Student: An arginine on a target loop pairs with an aspartate in this antibody's heavy-chain CDR3. The target is a Calx-beta domain-containing protein from a marine sediment metagenome: MSQTSTEGREVRDVASVPMGLKVAKYTINGGKTRNGDNLFLSDTTVILDGPPLIAGDLILNVVTDCEEVFGDADSGDNTTLNIRFNDGSTQTDIVAATSIGGAPYSTVSRVLSIQDFATAGDWLKLTLPTRVEVVVGNDQNIDDGLMHVYVFYVSPKG

The starting Fv is: VH: QVQLQQSGAELVRAGSSVKMSCKASGYTFTNKLINWVKQRPGQGLEWIGYIFPRSGRTSYNEKFKGKTTLTVDRSSSTAYMQLRSLTSEDAAVYFCARDLDMYTGNAYIVLGSWGQGTTLTVSS VL: DIQMTQTTSSLSASLGDRVTISCRASQDIDYLLNWYQQKPDGTVKLLIYYINFLDSGVPSRFSGSGSGTDYSLTISNLEHEDIATYFCQQSYDLPLTFGGGTKLEIK

This is the structural model for those sequences.
């Protein structure tokens, strides 16, 4: 029976050694402060601290992991969060501007955020150093919530 | 259009105090830091500190603690810097500047919009 | 405090030249470096932040590069309006610190 062909195929068909697969973690802590003041203010952009993403990186997948539901300063859930890549020229959404009253912010959950690169026809290959950022929309500040954004990527072949 | 309009040049006696202003427009004043920067002739730029207009909280370069006081008047969208016990070393141009974006790491501040500067001359 | 060094205090160049201005940090600053332009009249504006992000309205002939402790600003196709002093600034840790500046003049 046909198990022995596996060895021959591995010798002939083995691709390159797996290399450069990486995970970058960014954290959105809605309760985080700088010098006692909230960071996630309405109508602001907040750059997330984390590993730099460099030119040539190929973004494979992004996962959002909401560990604590988000809230704003008042009882409305109208505040929006837009999670995106920004290279200074182009912004590419991870999560389009979406009310914190809805997914992926409103329940403790792990959501596979497959960026719709099909609209552009390509996986996201970075051409410049790229940051991960959050745009806070509407008239309320964010004051709680916790989400991790995991970016799965391959580094330049080298 | 973001604008930071600073008060006019000052000539002040050594040993006294001065208070200069920075009036902001074109954005929500309470949502961005106001930073202050010193430039002496032939010297580089020195960061003095910032104030967050929403809370009034400040962060100072240790070099300027005791020398400077940063305040705001939210109703007029104006930030103030007071310098005390003036000496010849305080003679400089002083800029206010608004930060560009927030950053969840420590310290990251980009001085996105600058005022025109206020020249301080100190007489003996 | 993180020291920022611009070893070249002044440069002269011709119109149309490519000019590179260097900036060195006393420690790794993880790309958290900004560039400012001060015109002869004393006005200051942001050019580049986070090493290579151009501020709004800044011509594409300006570019930034570098990593770790070593960073540079490049001006291609030099124009008369580029006469100014250029400062780097680190945002890695407080207090914020600036390089000593590089004055650019046109021959």
């Amino acid at each position: 029976m046909s198990q022995t062909s596996t060895e021959g195929r591995e010798v002939r068909d083995v691709a390159s050694v797996p290399m450069g697969l990486k995970v970058a973690k960014y954290t959105i802590n809605g309760g985080k402060t700088r010098n006692g003041d909230n960071l996630f203010l309405s109508d602001t952009t907040v750059i997330l601290d984390g590993p730099p993403l460099i030119a040539g990186d190929l973004i494979l997948n992004v996962v959002t992991d909401c560990e604590e539901v988000f809230g704003d300063a008042d009882s409305g859930d109208n505040t929006t969060l837009n999670i995106r890549f920004n290279d200074g020229s182009t912004q590419t959404d991870i999560v389009a501007a979406t009310s914190i009253g809805g997914a992926p912010y409103s329940t403790v959950s792990r959501v596979l955020s497959i960026q719709d690169f099909a609209t552009a026809g390509d996986w996201l290959k970075l051409t410049l150093p790229t940051r991960v950022e959050v745009v806070v929309g509407n008239d309320q500040n964010i004051d709680d919530g916790l989400m991790h954004v995991y970016v799965f990527y391959v580094s330049p072949k080298g | 259009q973001v604008q930071l309009q600073q008060s006019g040049a000052e000539l002040v006696r050594a040993g006294s105090s001065v208070k200069m202003s920075c009036k902001a427009s074109g954005y929500t004043f309470t949502n961005k830091l106001i930073n202050w920067v010193k430039q002496r002739p032939g010297q580089g730029l020195e960061w003095i500190g910032y104030i967050f207009p929403r809370s009034g909280r400040t962060s100072y370069n240790e070099k300027f603690k005791g020398k400077t006081t940063l305040t705001v008047d939210r109703s007029s969208s104006t930030a103030y810097m007071q310098l005390r016990s003036l000496t010849s070393e305080d003679a400089a141009v002083y800029f206010c500047a608004r930060d560009l974006d927030m950053y969840t790491g420590n310290a990251y501040i980009v001085l996105g919009s600058w005022g025109q500067g206020t020249t301080l001359t100190v007489s003996s | 405090d993180i020291q920022m060094t611009q070893t070249t205090s002044s440069l002269s160049a011709s119109l149309g030249d490519r000019v590179t201005i260097s900036c060195r940090a006393s420690q790794d600053i993880d790309y958290l470096l900004n560039w400012y332009q001060q015109k002869p009249d004393g006005t200051v504006k942001l050019l580049i932040y986070y090493i290579n992000f151009l501020d709004s309205g800044v011509p594409s002939r300006f570019s930034g590069s570098g990593s770790g402790t070593d960073y540079s600003l490049t001006i291609s196709n030099l124009e008369h309006e580029d006469i100014a002093t250029y400062f780097c600034q680190q945002s890695y840790d407080l207090p914020l610190t600036f390089g000593g500046g590089t004055k650019l003049e046109i021959k």

How should I read the results?

Tutor: Structures and binding outcomes are all computed, with nothing measured. Numbering is sequential along each chain, making that pair target Arg34 and heavy-chain Asp99. Each variant is compared with the baseline, the best design so far.

Student: Would ordering heavy-chain Leu33Phe + Arg54Tyr give me a better binder?

Tutor: Yes, a better predicted binder, and both substitutions enter the baseline. The old residues only grazed the target, whereas Phe33 rests against target Arg34 and Leu39, and Tyr54 against target Leu41. Rings plausibly suit these leucines, though this variant cannot apportion credit.

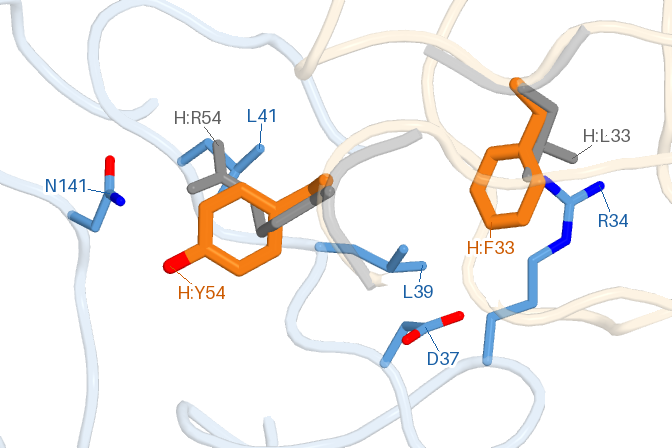
Heavy-chain Leu33Phe + Arg54Tyr near target Arg34, Leu39 and Leu41, with old side chains gray, new ones orange and target residues blue. Dashes in these pictures mark polar contacts in a single prediction; the description keeps to bonds found in a majority of the models.

Student: Does heavy-chain Arg57Lys weaken binding?

Tutor: No, predicted binding looks unaffected. Lysine loses the salt bridge to target Asp37 but still touches it, and hydrogen-bonds to the target backbone at Gly36 instead of Asn35. Arginine stays.

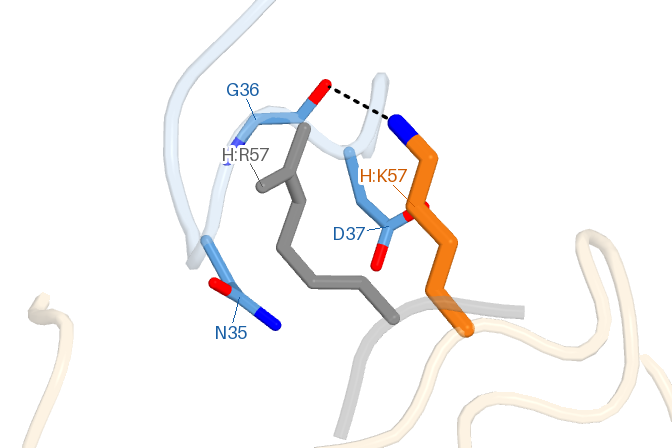
Heavy-chain Arg57Lys beside target Asn35, Gly36 and Asp37.

Student: Is heavy-chain Ser55Thr bad news for binding?

Tutor: Yes, modelled binding suffers, so serine stays. Both residues hydrogen-bond to target Asp37, but threonine also presses against it. Its extra methyl may sit poorly beside the carboxylate.

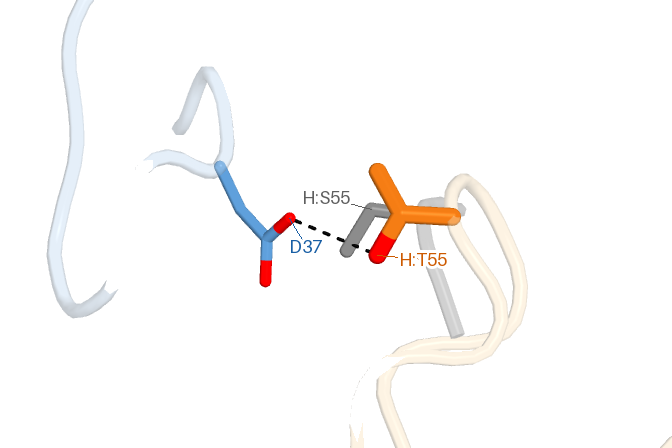
Heavy-chain Ser55Thr beside target Asp37.

Student: Say we engineer in heavy-chain Ala107Arg. Gain, loss, or no real change?

Tutor: A predicted gain, and it joins the baseline. Alanine had no lasting contact, while arginine forms a salt bridge with target Asp49 and lies against Gly50. Charge pairing probably helps. Neighbouring heavy-chain Tyr108 also gains contacts with target Gly50 and Pro52.

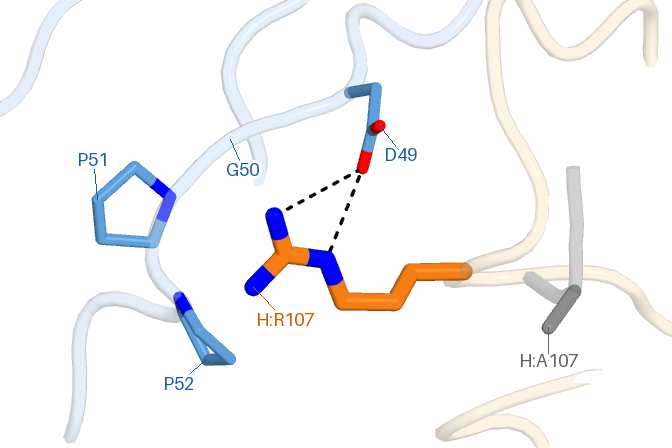
Heavy-chain Ala107Arg near target Asp49, Gly50 and Pro52.

Student: Would you expect heavy-chain Phe52Tyr + Met102Ile to destabilise the complex?

Tutor: Yes, it is likely much less stable, and neither is kept. Phe52 touched target Asp37 and Leu39. Met102 touched target Leu39 and Val46, pairing backbones with Thr45 and Ile47. Branched isoleucine might disturb that pairing, but the variant cannot be placed reliably, and neither substitution can be blamed alone.

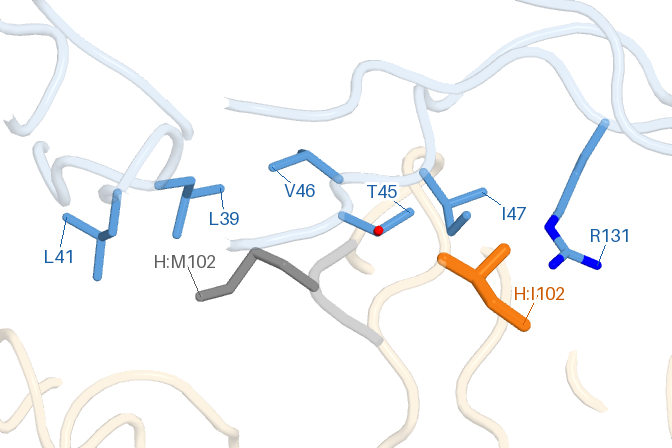
Heavy-chain Met102Ile overlaid on the baseline pose, near target Leu39, Thr45, Val46 and Ile47.

Student: Would heavy-chain Tyr108Asp + light-chain Tyr50Trp give me a better binder?

Tutor: No, a worse predicted binder, so both are dropped. Tyr108 covered target Ile47, Asp49 and Pro52. Aspartate instead pairs with target Arg131 but sits near Asp49, which probably repels it, and the heavy-chain Arg107 salt bridge disappears. Tryptophan keeps contact with target Arg131 and adds Ile47; its separate effect is unknown.

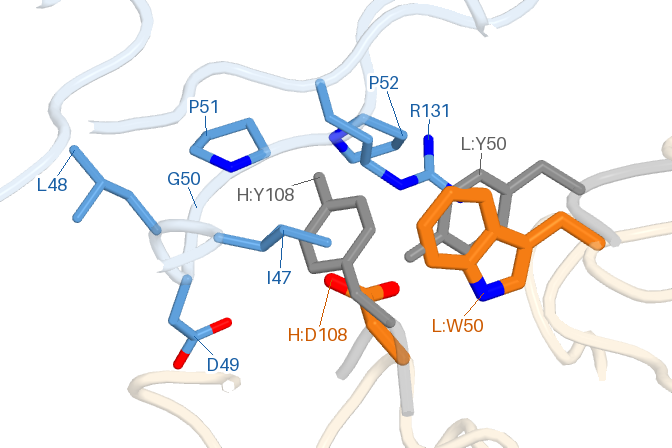
Heavy-chain Tyr108Asp + light-chain Tyr50Trp near target Ile47, Asp49, Pro52 and Arg131.

Student: Does light-chain Tyr50Gln weaken binding?

Tutor: Yes, it is predicted to, and tyrosine stays. Both residues touch target Arg131, but a ring may offer arginine a better surface. Heavy-chain Tyr108 also loses contact with target Pro52.

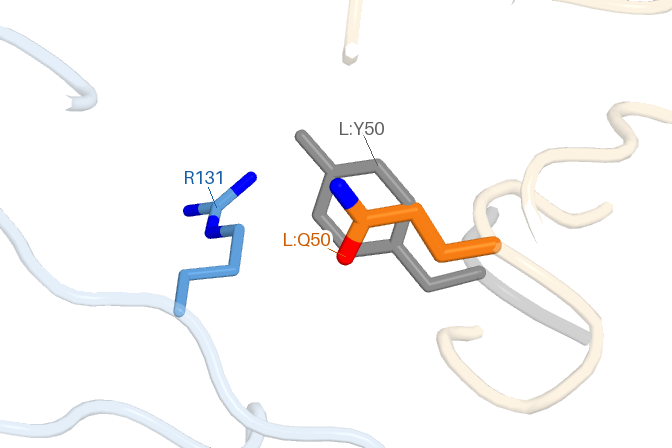
Light-chain Tyr50Gln beside target Arg131.

Student: Is heavy-chain Phe52Leu bad news?

Tutor: No, the prediction is neutral news. Leucine still meets target Asp37 but no longer Leu39, suggesting that contact is dispensable. The baseline keeps phenylalanine.

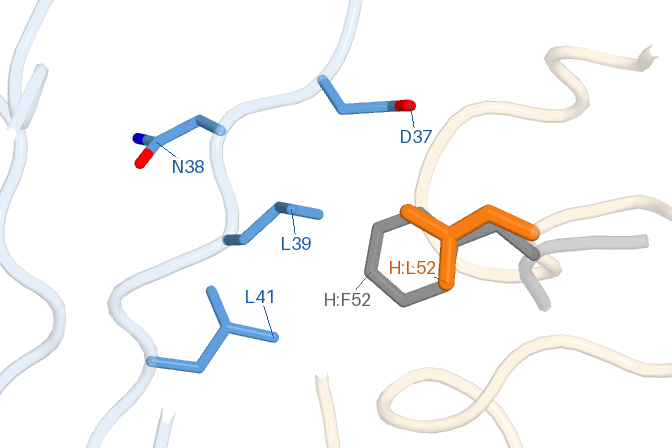
Heavy-chain Phe52Leu near target Asp37 and Leu39.

Student: Say we introduce heavy-chain Tyr54Val. Gain, loss, or no real change?

Tutor: A large computed loss, so tyrosine stays. Valine loses the contact with target Leu41, probably for lack of reach. The binder shifts, and heavy-chain Met102 lets go of target Leu39 and Thr45.

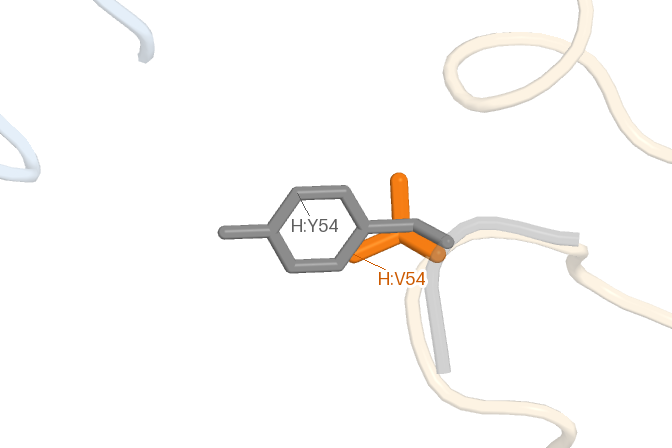
Heavy-chain Tyr54Val, with the baseline binder overlaid on the variant's pose.

Student: Would you expect light-chain Asn52His to destabilise the complex?

Tutor: No, the complex is predicted to be stabilised, and histidine joins the baseline. Asparagine only brushed target Leu128 and Pro129. Histidine settles against both, its ring presumably covering this nonpolar patch better.

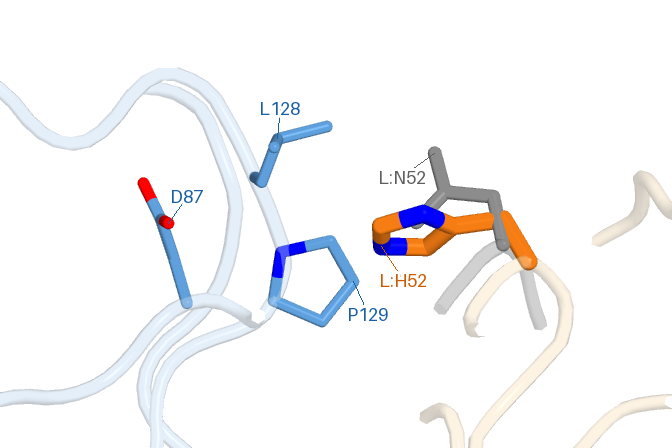
Light-chain Asn52His near target Leu128 and Pro129.

Student: Would ordering heavy-chain Thr104Ser + Gly105Gln get me a better binder?

Tutor: No, a far worse one by prediction, and neither is kept. Threonine nestled among target Thr33, Leu39, Phe40 and Leu48. Serine keeps hydrogen bonds to target Ile47 and Asp49 but loses that packing and the backbone bond to Arg34. Glutamine leans on target Asp49, which glycine scarcely reached. The missing methyl, glycine's lost flexibility, or both could be responsible.

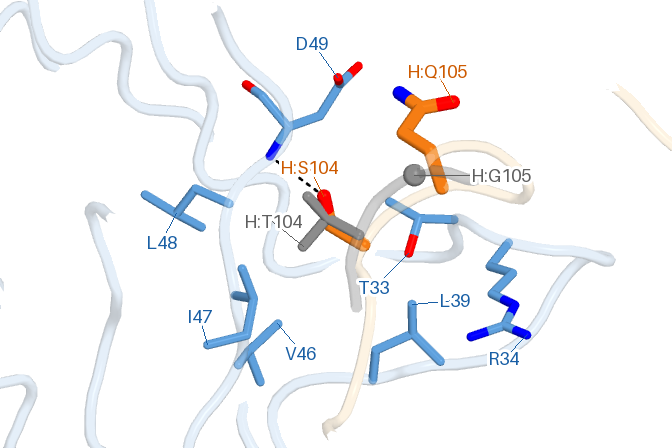
Heavy-chain Thr104Ser + Gly105Gln near target Thr33, Arg34, Leu39, Leu48 and Asp49.

Student: Does heavy-chain Ser55Ala + light-chain Asp28Asn weaken binding?

Tutor: No, modelled binding looks unaffected, and the baseline stands. Alanine trades the hydrogen bond to target Asp37 for simple contact, while light-chain positions 28 and 30 lose their salt bridges to target Lys157. Those polar links seem to contribute little.

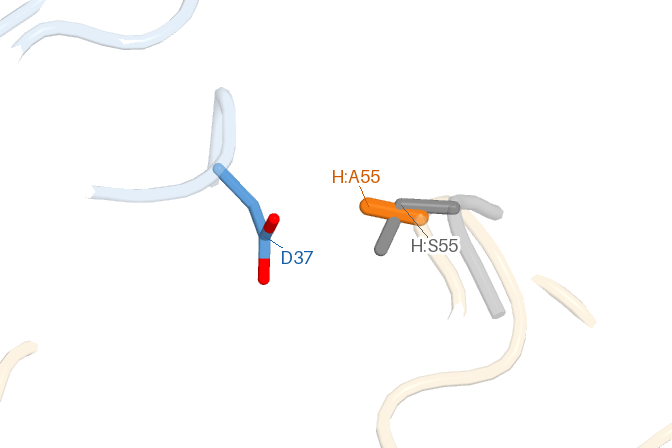
Heavy-chain Ser55Ala beside target Asp37.

Student: Frankly, is heavy-chain Arg107Met bad news?

Tutor: Yes, predicted binding suffers, so arginine stays. Methionine touches target Asp49 and Pro52 but cannot form the salt bridge, and heavy-chain Tyr108 loses contact with both. Length alone apparently cannot replace the charge.

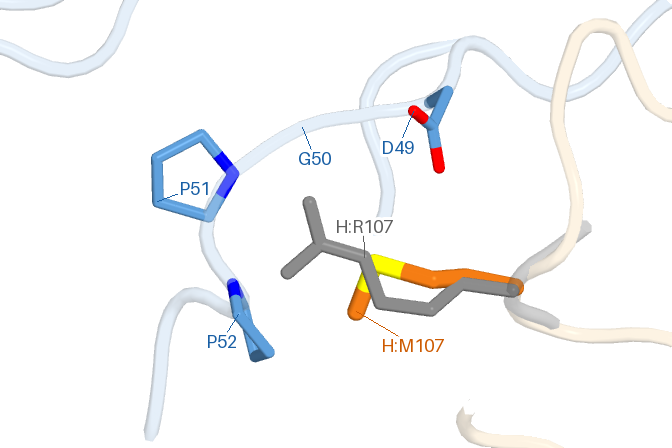
Heavy-chain Arg107Met near target Asp49, Gly50 and Pro52.

Student: Say we engineer in heavy-chain Tyr54Ser. Gain, loss, or no real change?

Tutor: A large predicted loss, and it is discarded. Like valine, serine gives up target Leu41 and finds no stable partner. Short side chains seem inadequate here, whether polar or nonpolar.

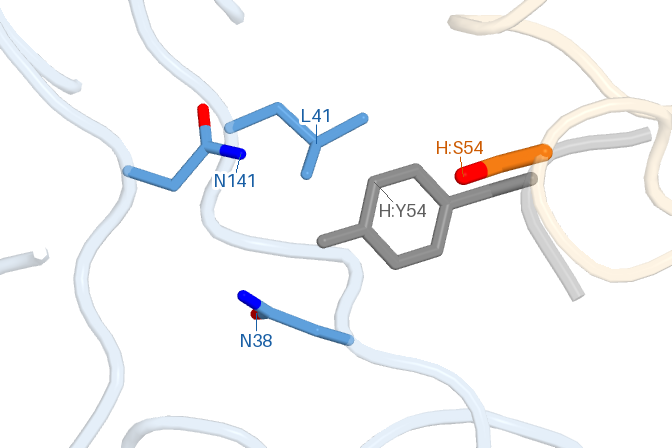
Heavy-chain Tyr54Ser near target Asn38, Leu41 and Asn141.

Student: Would you expect light-chain Tyr31His to destabilise the complex?

Tutor: Yes, strong destabilisation is expected, so tyrosine stays. Histidine still meets target Ile54 and Pro129, but loses Pro52 and the hydrogen bond to the Thr130 backbone. Spanning both target loops probably takes tyrosine's larger ring and hydroxyl.

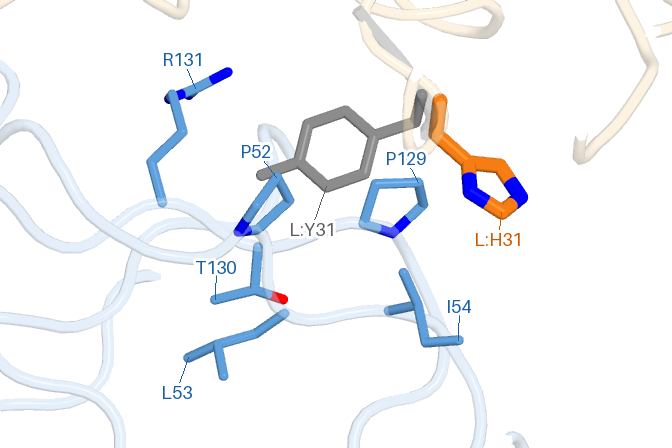
Light-chain Tyr31His near target Pro52, Ile54, Pro129 and Thr130.

Student: Would heavy-chain Phe33Leu give me a better binder?

Tutor: No, an equivalent one by prediction, and phenylalanine stays. Leucine loses target Leu39 and only skims Arg34. Since reverting has so little effect, heavy-chain Tyr54 probably supplied most of their earlier joint gain.

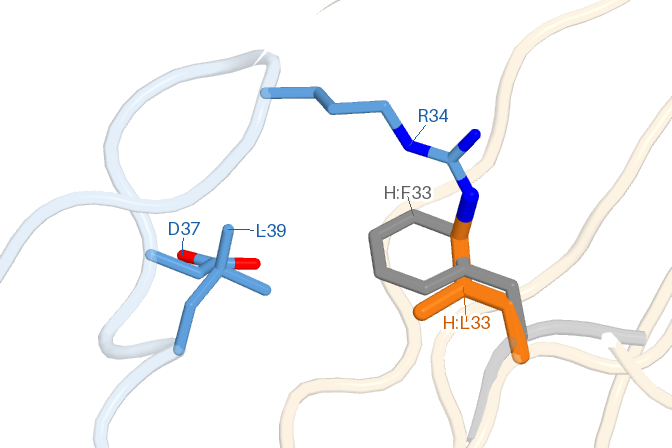
Heavy-chain Phe33Leu near target Arg34, Asp37 and Leu39.

Student: Which design comes out best overall?

Tutor: The one carrying heavy-chain Leu33Phe + Arg54Tyr + Ala107Arg and light-chain Asn52His. It is predicted to bind far better than the start, with a confidently modelled interface: VH: QVQLQQSGAELVRAGSSVKMSCKASGYTFTNKFINWVKQRPGQGLEWIGYIFPYSGRTSYNEKFKGKTTLTVDRSSSTAYMQLRSLTSEDAAVYFCARDLDMYTGNRYIVLGSWGQGTTLTVSS VL: DIQMTQTTSSLSASLGDRVTISCRASQDIDYLLNWYQQKPDGTVKLLIYYIHFLDSGVPSRFSGSGSGTDYSLTISNLEHEDIATYFCQQSYDLPLTFGGGTKLEIK

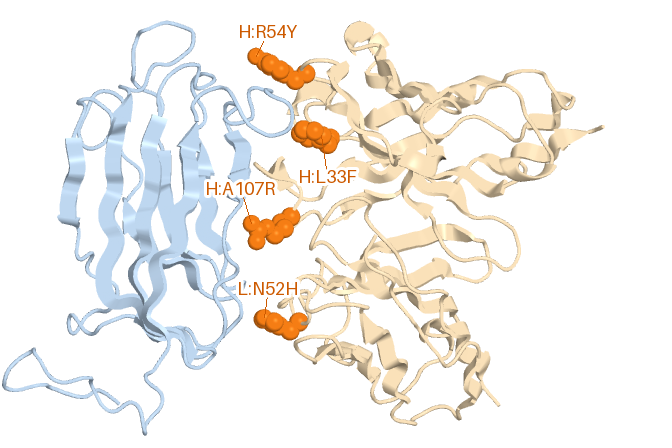
The final complex, with the target pale blue, the binder pale orange and side chains that differ from the start as orange spheres.

Student: So what does this target want from a binder?

Tutor: The predictions favor a heavy-chain CDR3 that pairs backbones with the target strand at Thr45 and Ile47, tucking Met102 and Thr104 against target Leu39. They favor opposite charges, with heavy-chain Asp99 facing target Arg34 and heavy-chain Arg107 facing target Asp49.

Around that core they favor rings: heavy-chain Tyr54 on target Leu41, light-chain Tyr31 between target Pro52 and Pro129, light-chain Tyr50 on target Arg131, and light-chain His52 on target Leu128 and Pro129. Heavy-chain positions 33, 52 and 57 tolerate the conservative substitutions tried.

They argue against shrinking those tyrosines, removing the charge at heavy-chain 107, or placing threonine at heavy-chain 55. Disturbing heavy-chain 102, 104 and 105, or putting an acid beside target Asp49, also looks risky, though that evidence comes only from paired substitutions.